# Shaping a minibinder for phosphoribosyl-AMP cyclohydrolase

The target is bacterial phosphoribosyl-AMP cyclohydrolase, an enzyme of histidine biosynthesis. The site is a largely hydrophobic patch of strands bordered by polar and charged loops, which an 86-residue minibinder meets mainly through helices 2 and 4. All structures and binding effects here are computed rather than measured.

Target sequence: MSKLNYNDKGLIPAIIQDIDTGEVLMLGYMNKESLRLTLSTGDAWFFSRSRQELWHKGETSGNFIKVVEIRKDCEDNSLLVKARPMGPVCHTGNRNCFFQTLDGDD

Starting binder sequence: SPAARAEREIKAEQAQARDIDELLRVVVKYHKLIPAGSAHMRSAKRVFEARARVLLRRKLGPGKDAEIEEEVSELATLFERVFRMQ

Folding the sequences together gives this model.
């Protein structure tokens, strides 16, 4: 990925979209390191603003988000990540993410 | 109406979000249930911005109003972008 416009905190927003259905799966932030890991591993990595740490989405649940393509939106200074989730995006054991807990948002 | 119900629900969940990451998850949960550009969406956006402001004040502390408003503006743009995506 060429030059990107990170904000004053070194972050760029990323919208994760299911490439097969067009559904927005999640919205998060990446820093340079999480984007590097995303590109190198093929899994979505984020930077958690609340925890101030790298976040390998799906690590707890095993339901990683497999990246297919990343597009840069220069006008909005954001990334559009086209991906395939390996399973439910929610890690709480529920069929969907409507039953998330404080510590269980993977 | 379904959109009016979704508006009430997103606003309630936005008001309960404890950090920006939680707030963004609420947007994703509801974005397909509220028509983009609708009065319902604009109403939800106002609550989103208000909550983001509270959370950022809590994180940044006093004397950071300009920084808070800049970040709220970035988040508001992101809110609208997500709602325009089918």
């Amino acid at each position: 990925m060429s030059k990107l416009n990170y904000n004053d905190k070194g972050l760029i927003p990323a919208i994760i979209q299911d490439i097969d259905t067009g559904e927005v799966l999640m919205l998060g932030y990446m820093n340079k390191e999480s984007l590097r890991l995303t590109l190198s591993t093929g899994d979505a990595w984020f930077f958690s603003r609340s925890r101030q740490e790298l976040w390998h989405k799906g690590e707890t649940s095993g339901n990683f988000i497999k990246v297919v393509e990343i597009r840069k939106d220069c006008e909005d200074n954001s990334l559009l990540v086209k991906a395939r989730p390996m399973g439910p995006v929610c890690h709480t054991g529920n069929r969907n993410c409507f039953f998330q807990t404080l510590d269980g948002d993977d | 109406s379904p959109a009016a119900r979704a508006e009430r629900e997103i606003k309630a969940e936005q008001a309960q979000a404890r950090d920006i990451d939680e707030l963004l998850r609420v947007v994703v949960k509801y974005h397909k249930l509220i028509p983009a550009g609708s009065a319902h969406m604009r109403s939800a956006k106002r609550v989103f911005e208000a909550r983001a402001r509270v959370l950022l004040r809590r994180k940044l502390g006093p004397g950071k109003d300009a920084e808070i408003e800049e970040e709220v503006s970035e988040l508001a743009t992101l809110f609208e972008r997500v709602f325009r995506m089918q």

Each design changes the current lead, the best binder so far.

## Charged border and strand surface

Is binding gained or reduced with K59A? Gained, by prediction. In binder helix 3, K59 sits near the target's positively charged R49. Alanine makes no lasting contact, so the benefit probably comes from relieving repulsion. K59A is carried forward.

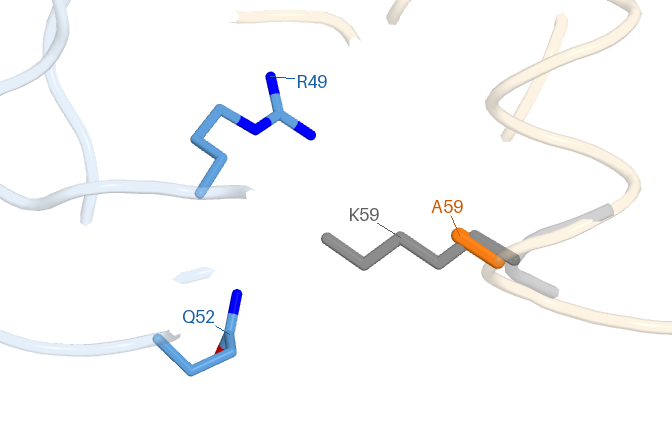
K59A near target R49 and Q52, with the old side chain gray, the new one orange and target residues blue. The close-ups each come from a single predicted structure, whose polar contacts are dashed; some don't hold up in repeat predictions, and the text doesn't count them.

Does M85S leave binding increased, decreased or unchanged? Greatly decreased, in the model. M85, in binder helix 4, rests against target I15, Q17 and V24. Serine is probably too short and polar to cover them, and no reliable bound arrangement emerges.

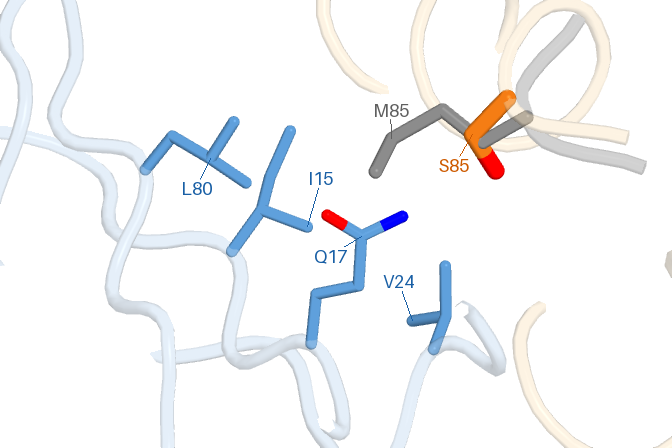
M85S overlaid on the earlier pose, beside target I15, Q17, V24 and L80.

Would D21Y/E71W/M85F bind more weakly than the current lead, or more strongly? Much more weakly, the prediction says. Aromatic rings replace the binder's D21, which hydrogen-bonds to target S48 and S50, its E71, which pairs with target R49, and its flexible M85. The complex becomes uncertain, and no single change can be blamed.

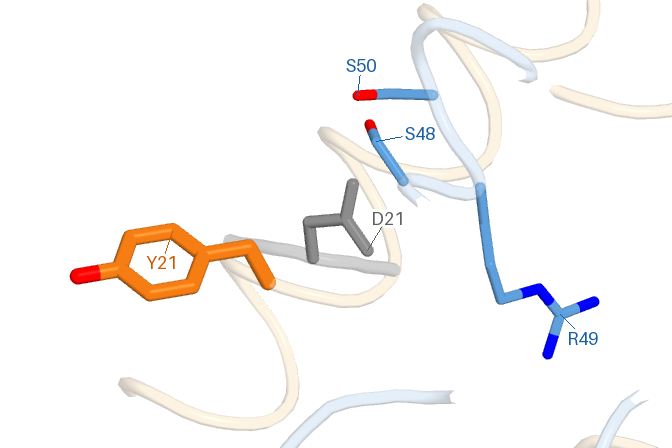
D21Y overlaid on the earlier pose, beside target S48, R49 and S50.

## Around target Y29, R49 and S50

Is L75T a gain or a loss for binding? Seemingly a large loss, as modelled. L75 in binder helix 4 lies against target Y29. Threonine offers less nonpolar surface and suits helices less well, which may be why this design has no dependable placement.

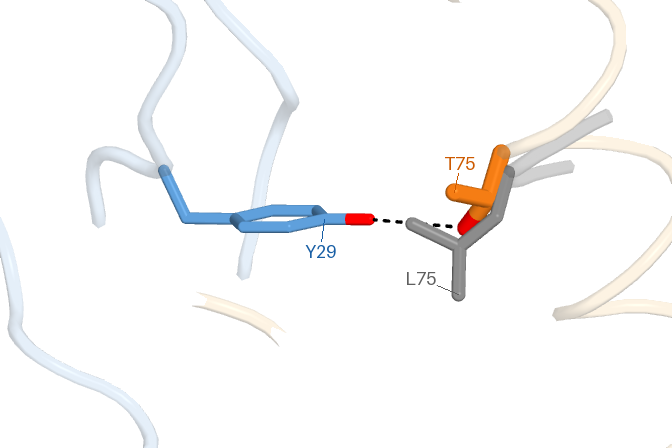
L75T beside target Y29.

Is binding gained or reduced with E71L? Sharply reduced, by prediction. Leucine cannot keep the salt bridge from binder E71 to target R49, and the docking becomes doubtful. That charge pair appears to help position helix 4.

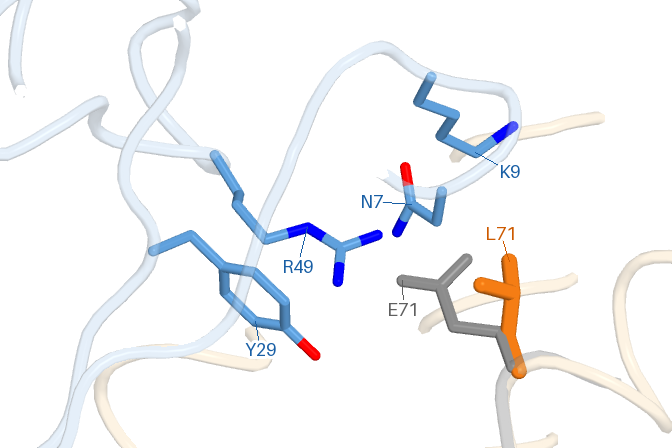
E71L overlaid on the earlier pose, near target N7, K9, Y29 and R49.

Should binding with I20Y/E71W/M85F be classed as increased, decreased or unchanged? Greatly decreased, as computed. Binder I20 only grazes target R49, while E71 pairs with that arginine and M85 covers the strands. With bulky rings at all three positions, no credible complex forms, and their separate effects are unresolved.

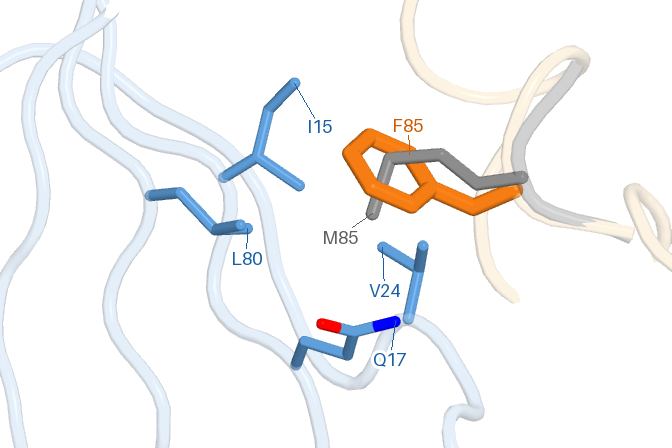
M85F among target I15, Q17, V24 and L80.

Would D19F bind more weakly than the current lead, or more strongly? Far more weakly is the expectation. D19, in a binder loop, touches and hydrogen-bonds to target S50. Phenylalanine's side chain cannot make that bond, perhaps explaining why the design finds no settled position.

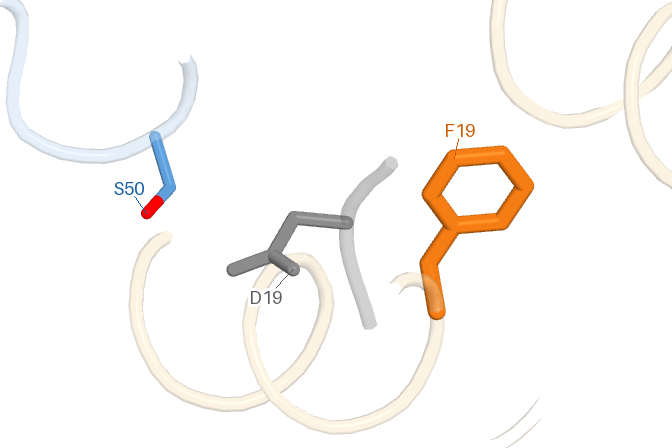
D19F overlaid on the earlier pose, beside target S50.

Would you call I20Y alone a gain or a loss? A large predicted loss. I20, in binder helix 2, makes only glancing contact with target R49, yet tyrosine leaves the binding mode uncertain. The contacts do not explain so large an effect.

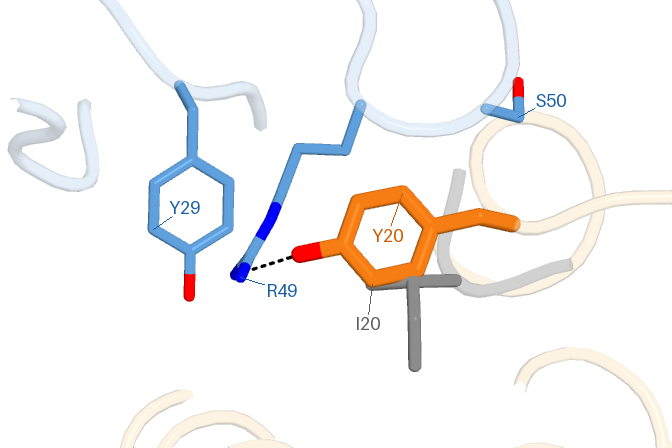
I20Y near target Y29, R49 and S50.

## The hydrophobic strands

Is binding gained or reduced with L24A? Much reduced, in the model. L24 in binder helix 2 spans target L27 and Y29. Alanine probably leaves a gap there, and the design cannot be placed reliably.

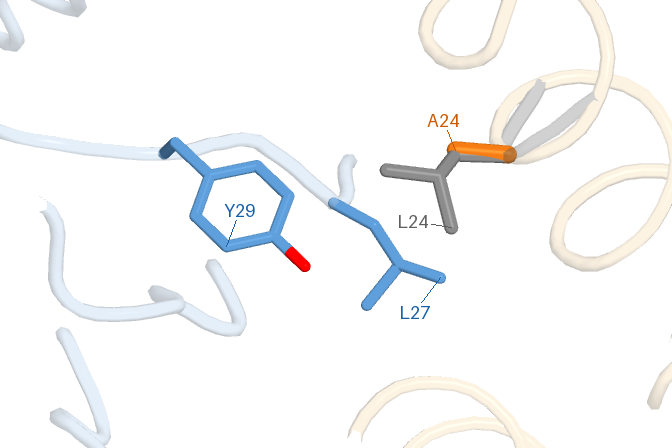
L24A overlaid on the earlier pose, facing target L27 and Y29.

Does L24V leave binding increased, decreased or unchanged? Greatly decreased, by prediction. Valine is hydrophobic, but it too yields no trustworthy complex. Covering target L27 and Y29 seems to require leucine's reach as well as its nonpolar character.

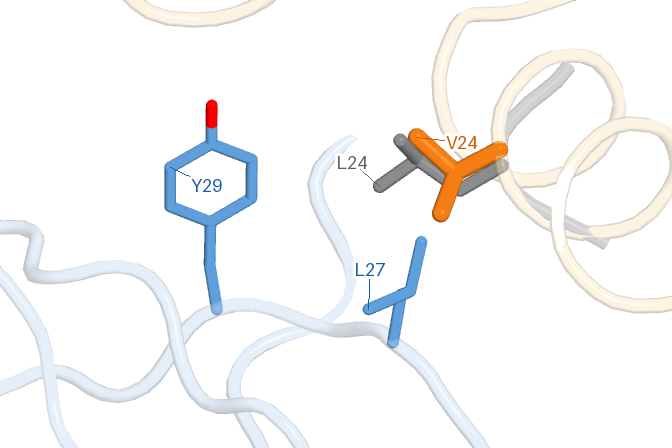
L24V overlaid on the earlier pose, facing target L27 and Y29.

Would D19E/V28N/E71L bind more weakly than the current lead, or more strongly? Far more weakly, as computed. The design lengthens the acid beside target S50, puts a polar amide where binder V28 meets target V24, M26 and L27, and removes the partner of target R49. Its placement is uncertain. E71L is already damaging alone, so little can be concluded about the other changes.

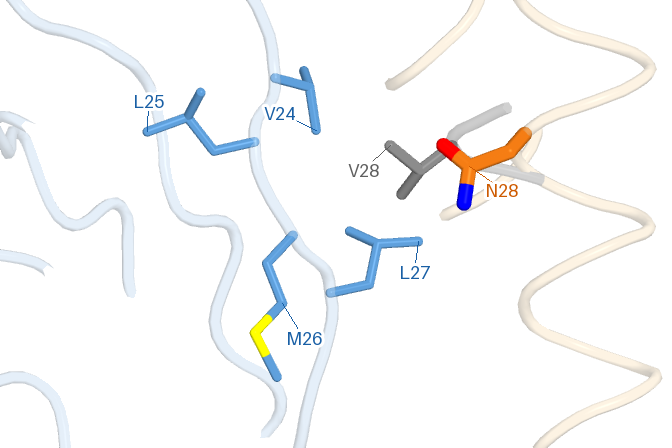
V28N overlaid on the earlier pose, beside target V24, L25, M26 and L27.

Is M85H a gain or a loss for binding? Seemingly a heavy loss, in the model. Histidine, like serine, gives no convincing complex. Target I15, Q17 and V24 may prefer methionine's flexible, nonpolar chain to a polar group of either size.

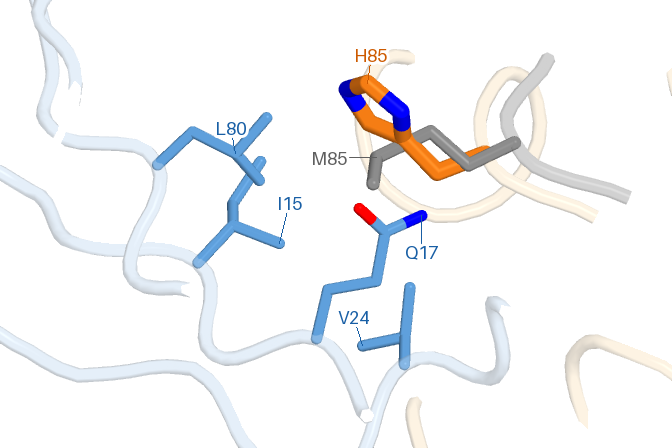
M85H among target I15, Q17, V24 and L80.

Is binding gained or reduced with H31Y/T77A/L78I? Gained, by prediction. In binder helix 2, Y31 keeps histidine's contact with target V24 and adds a hydrogen bond to its backbone. In helix 4, A77 brushes target D76, where threonine had no steady contact, and I78 covers target P13, I15 and L27 as leucine did.

Elsewhere, binder I20 and D21 settle against target R49, while binder E67 loses a salt bridge to target K9. The new hydrogen bond may help, but no change is tested alone. All three join K59A in the current lead.

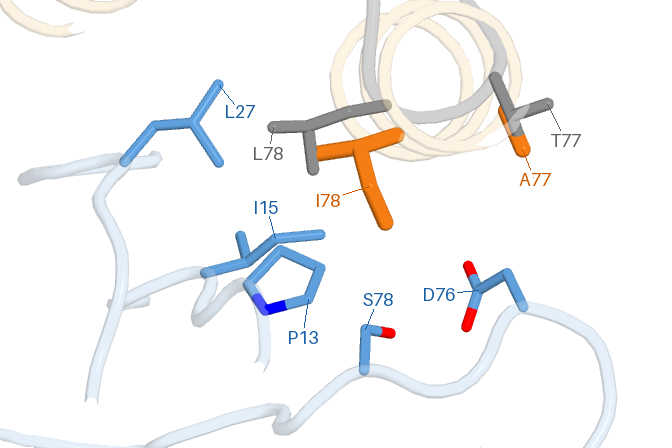
L78I and T77A near target P13, I15, L27, D76 and S78.

## The target loops and neighboring Y29

Should binding with D21L be classed as increased, decreased or unchanged? Greatly decreased, as modelled. D21 in binder helix 2 hydrogen-bonds to target S48 and S50 and to the backbone of R49 and S50. Leucine has a similar shape but cannot accept those bonds, which likely explains the lack of a clear bound position.

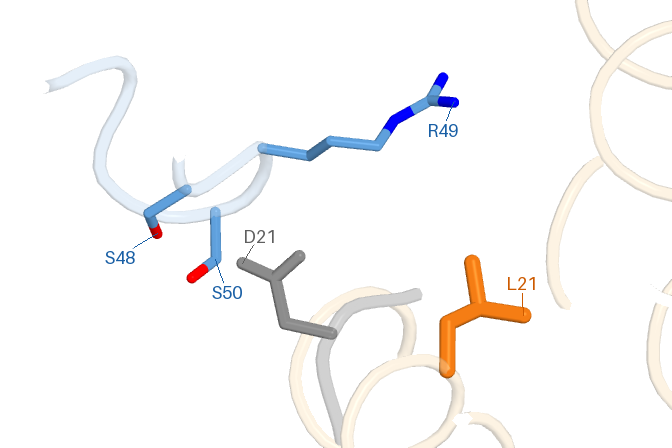
D21L overlaid on the earlier pose, beside target S48, R49 and S50.

Would I20Y, made on this newer lead, bind more weakly or more strongly? Much more weakly, by prediction. Tyrosine keeps isoleucine's contact with target R49 and adds a backbone hydrogen bond to target S50. However, binder D21 loses its packing against R49 and its bonds to the backbone of both residues. The larger ring seems to unsettle a more valuable neighbor.

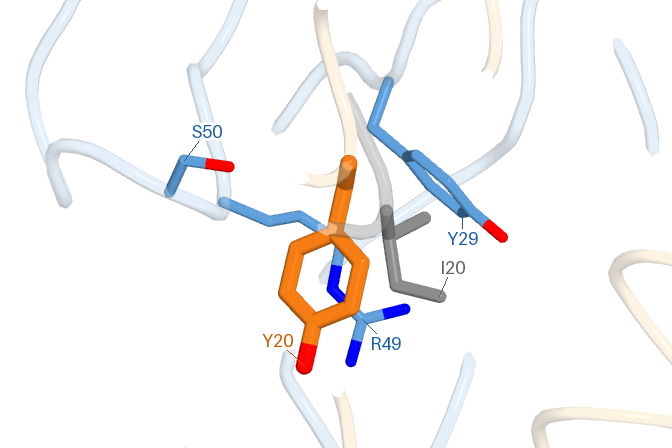
I20Y beside target Y29, R49 and S50.

Would you call L75F a gain or a loss? A large computed loss. Replacing the leucine against target Y29 with a ring leaves the docking unreliable. Since smaller threonine also fares badly, the position appears to need a closely fitting nonpolar shape.

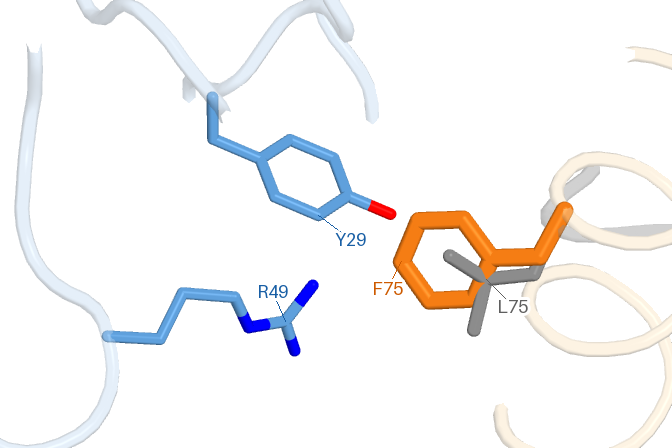
L75F overlaid on the earlier pose, near target Y29 and R49.

Is binding gained or reduced with E70R? Gained, in the model. E70 in binder helix 4 has no persistent contact in the current lead, whereas arginine forms a salt bridge with target D8. Binder E74 also gains hydrogen bonds to target N7 and Y29. These links apparently outweigh binder E67 coming near the like-charged D8. E70R is carried forward.

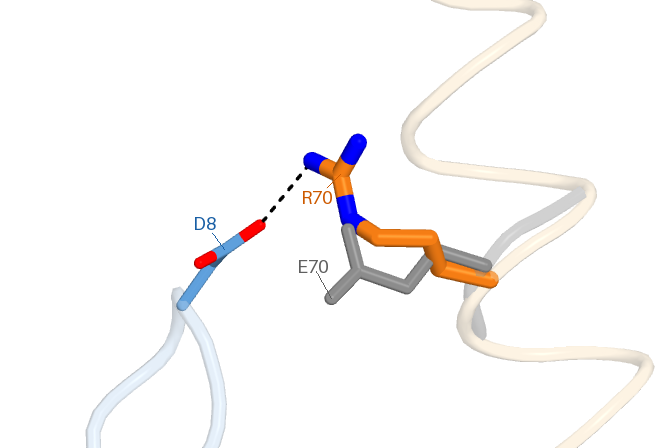
E70R beside target D8.

Does L24S leave binding increased, decreased or unchanged? Decreased, by prediction. Serine still touches target L27 but loses leucine's contact with Y29. Binder V27 also parts from target L27, and binder E74 loses its bonds to target N7 and Y29. As with alanine and valine, a shorter side chain seems unable to support this region.

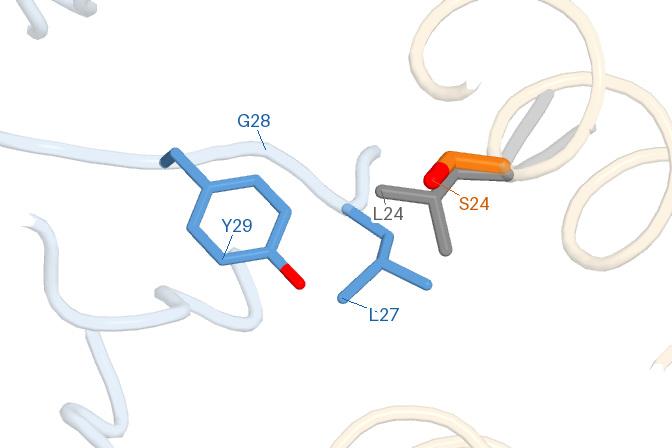
L24S facing target L27, G28 and Y29.

## The whole interface

The best design is H31Y/K59A/E70R/T77A/L78I. It is predicted to bind far better than the start, and its interface is modelled with confidence.

Final binder sequence: SPAARAEREIKAEQAQARDIDELLRVVVKYYKLIPAGSAHMRSAKRVFEARARVLLRRALGPGKDAEIEREVSELAAIFERVFRMQ

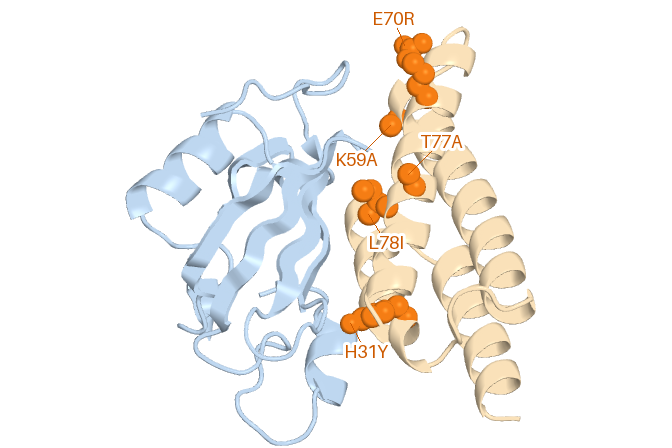
The final complex, with the target pale blue, the binder pale orange and side chains that differ from the start as orange spheres.

On the strands, the predictions favor well-fitted nonpolar side chains: binder L24 against target L27 and Y29, L75 against Y29, and M85 against I15, Q17 and V24. Binder V27, V28, I78 and V82 complete this surface. Binder Y31 adds a bond to the target backbone, though its individual value is untested.

At the border, they favor complementary polarity and charge: binder D19 and D21 at the target's S48–S50 segment, an acid at binder position 71 for target R49, and arginine at 70 for target D8. Binder E74 also bonds to target N7 and Y29, and binder R81 pairs with target D73 and D76.

In the binder, the predictions argue against lysine at 59 near target R49, shorter residues at 24, threonine or phenylalanine at 75, polar replacements at 85, tyrosine at 20, and hydrophobic substitutes for the acids at 19, 21 and 71.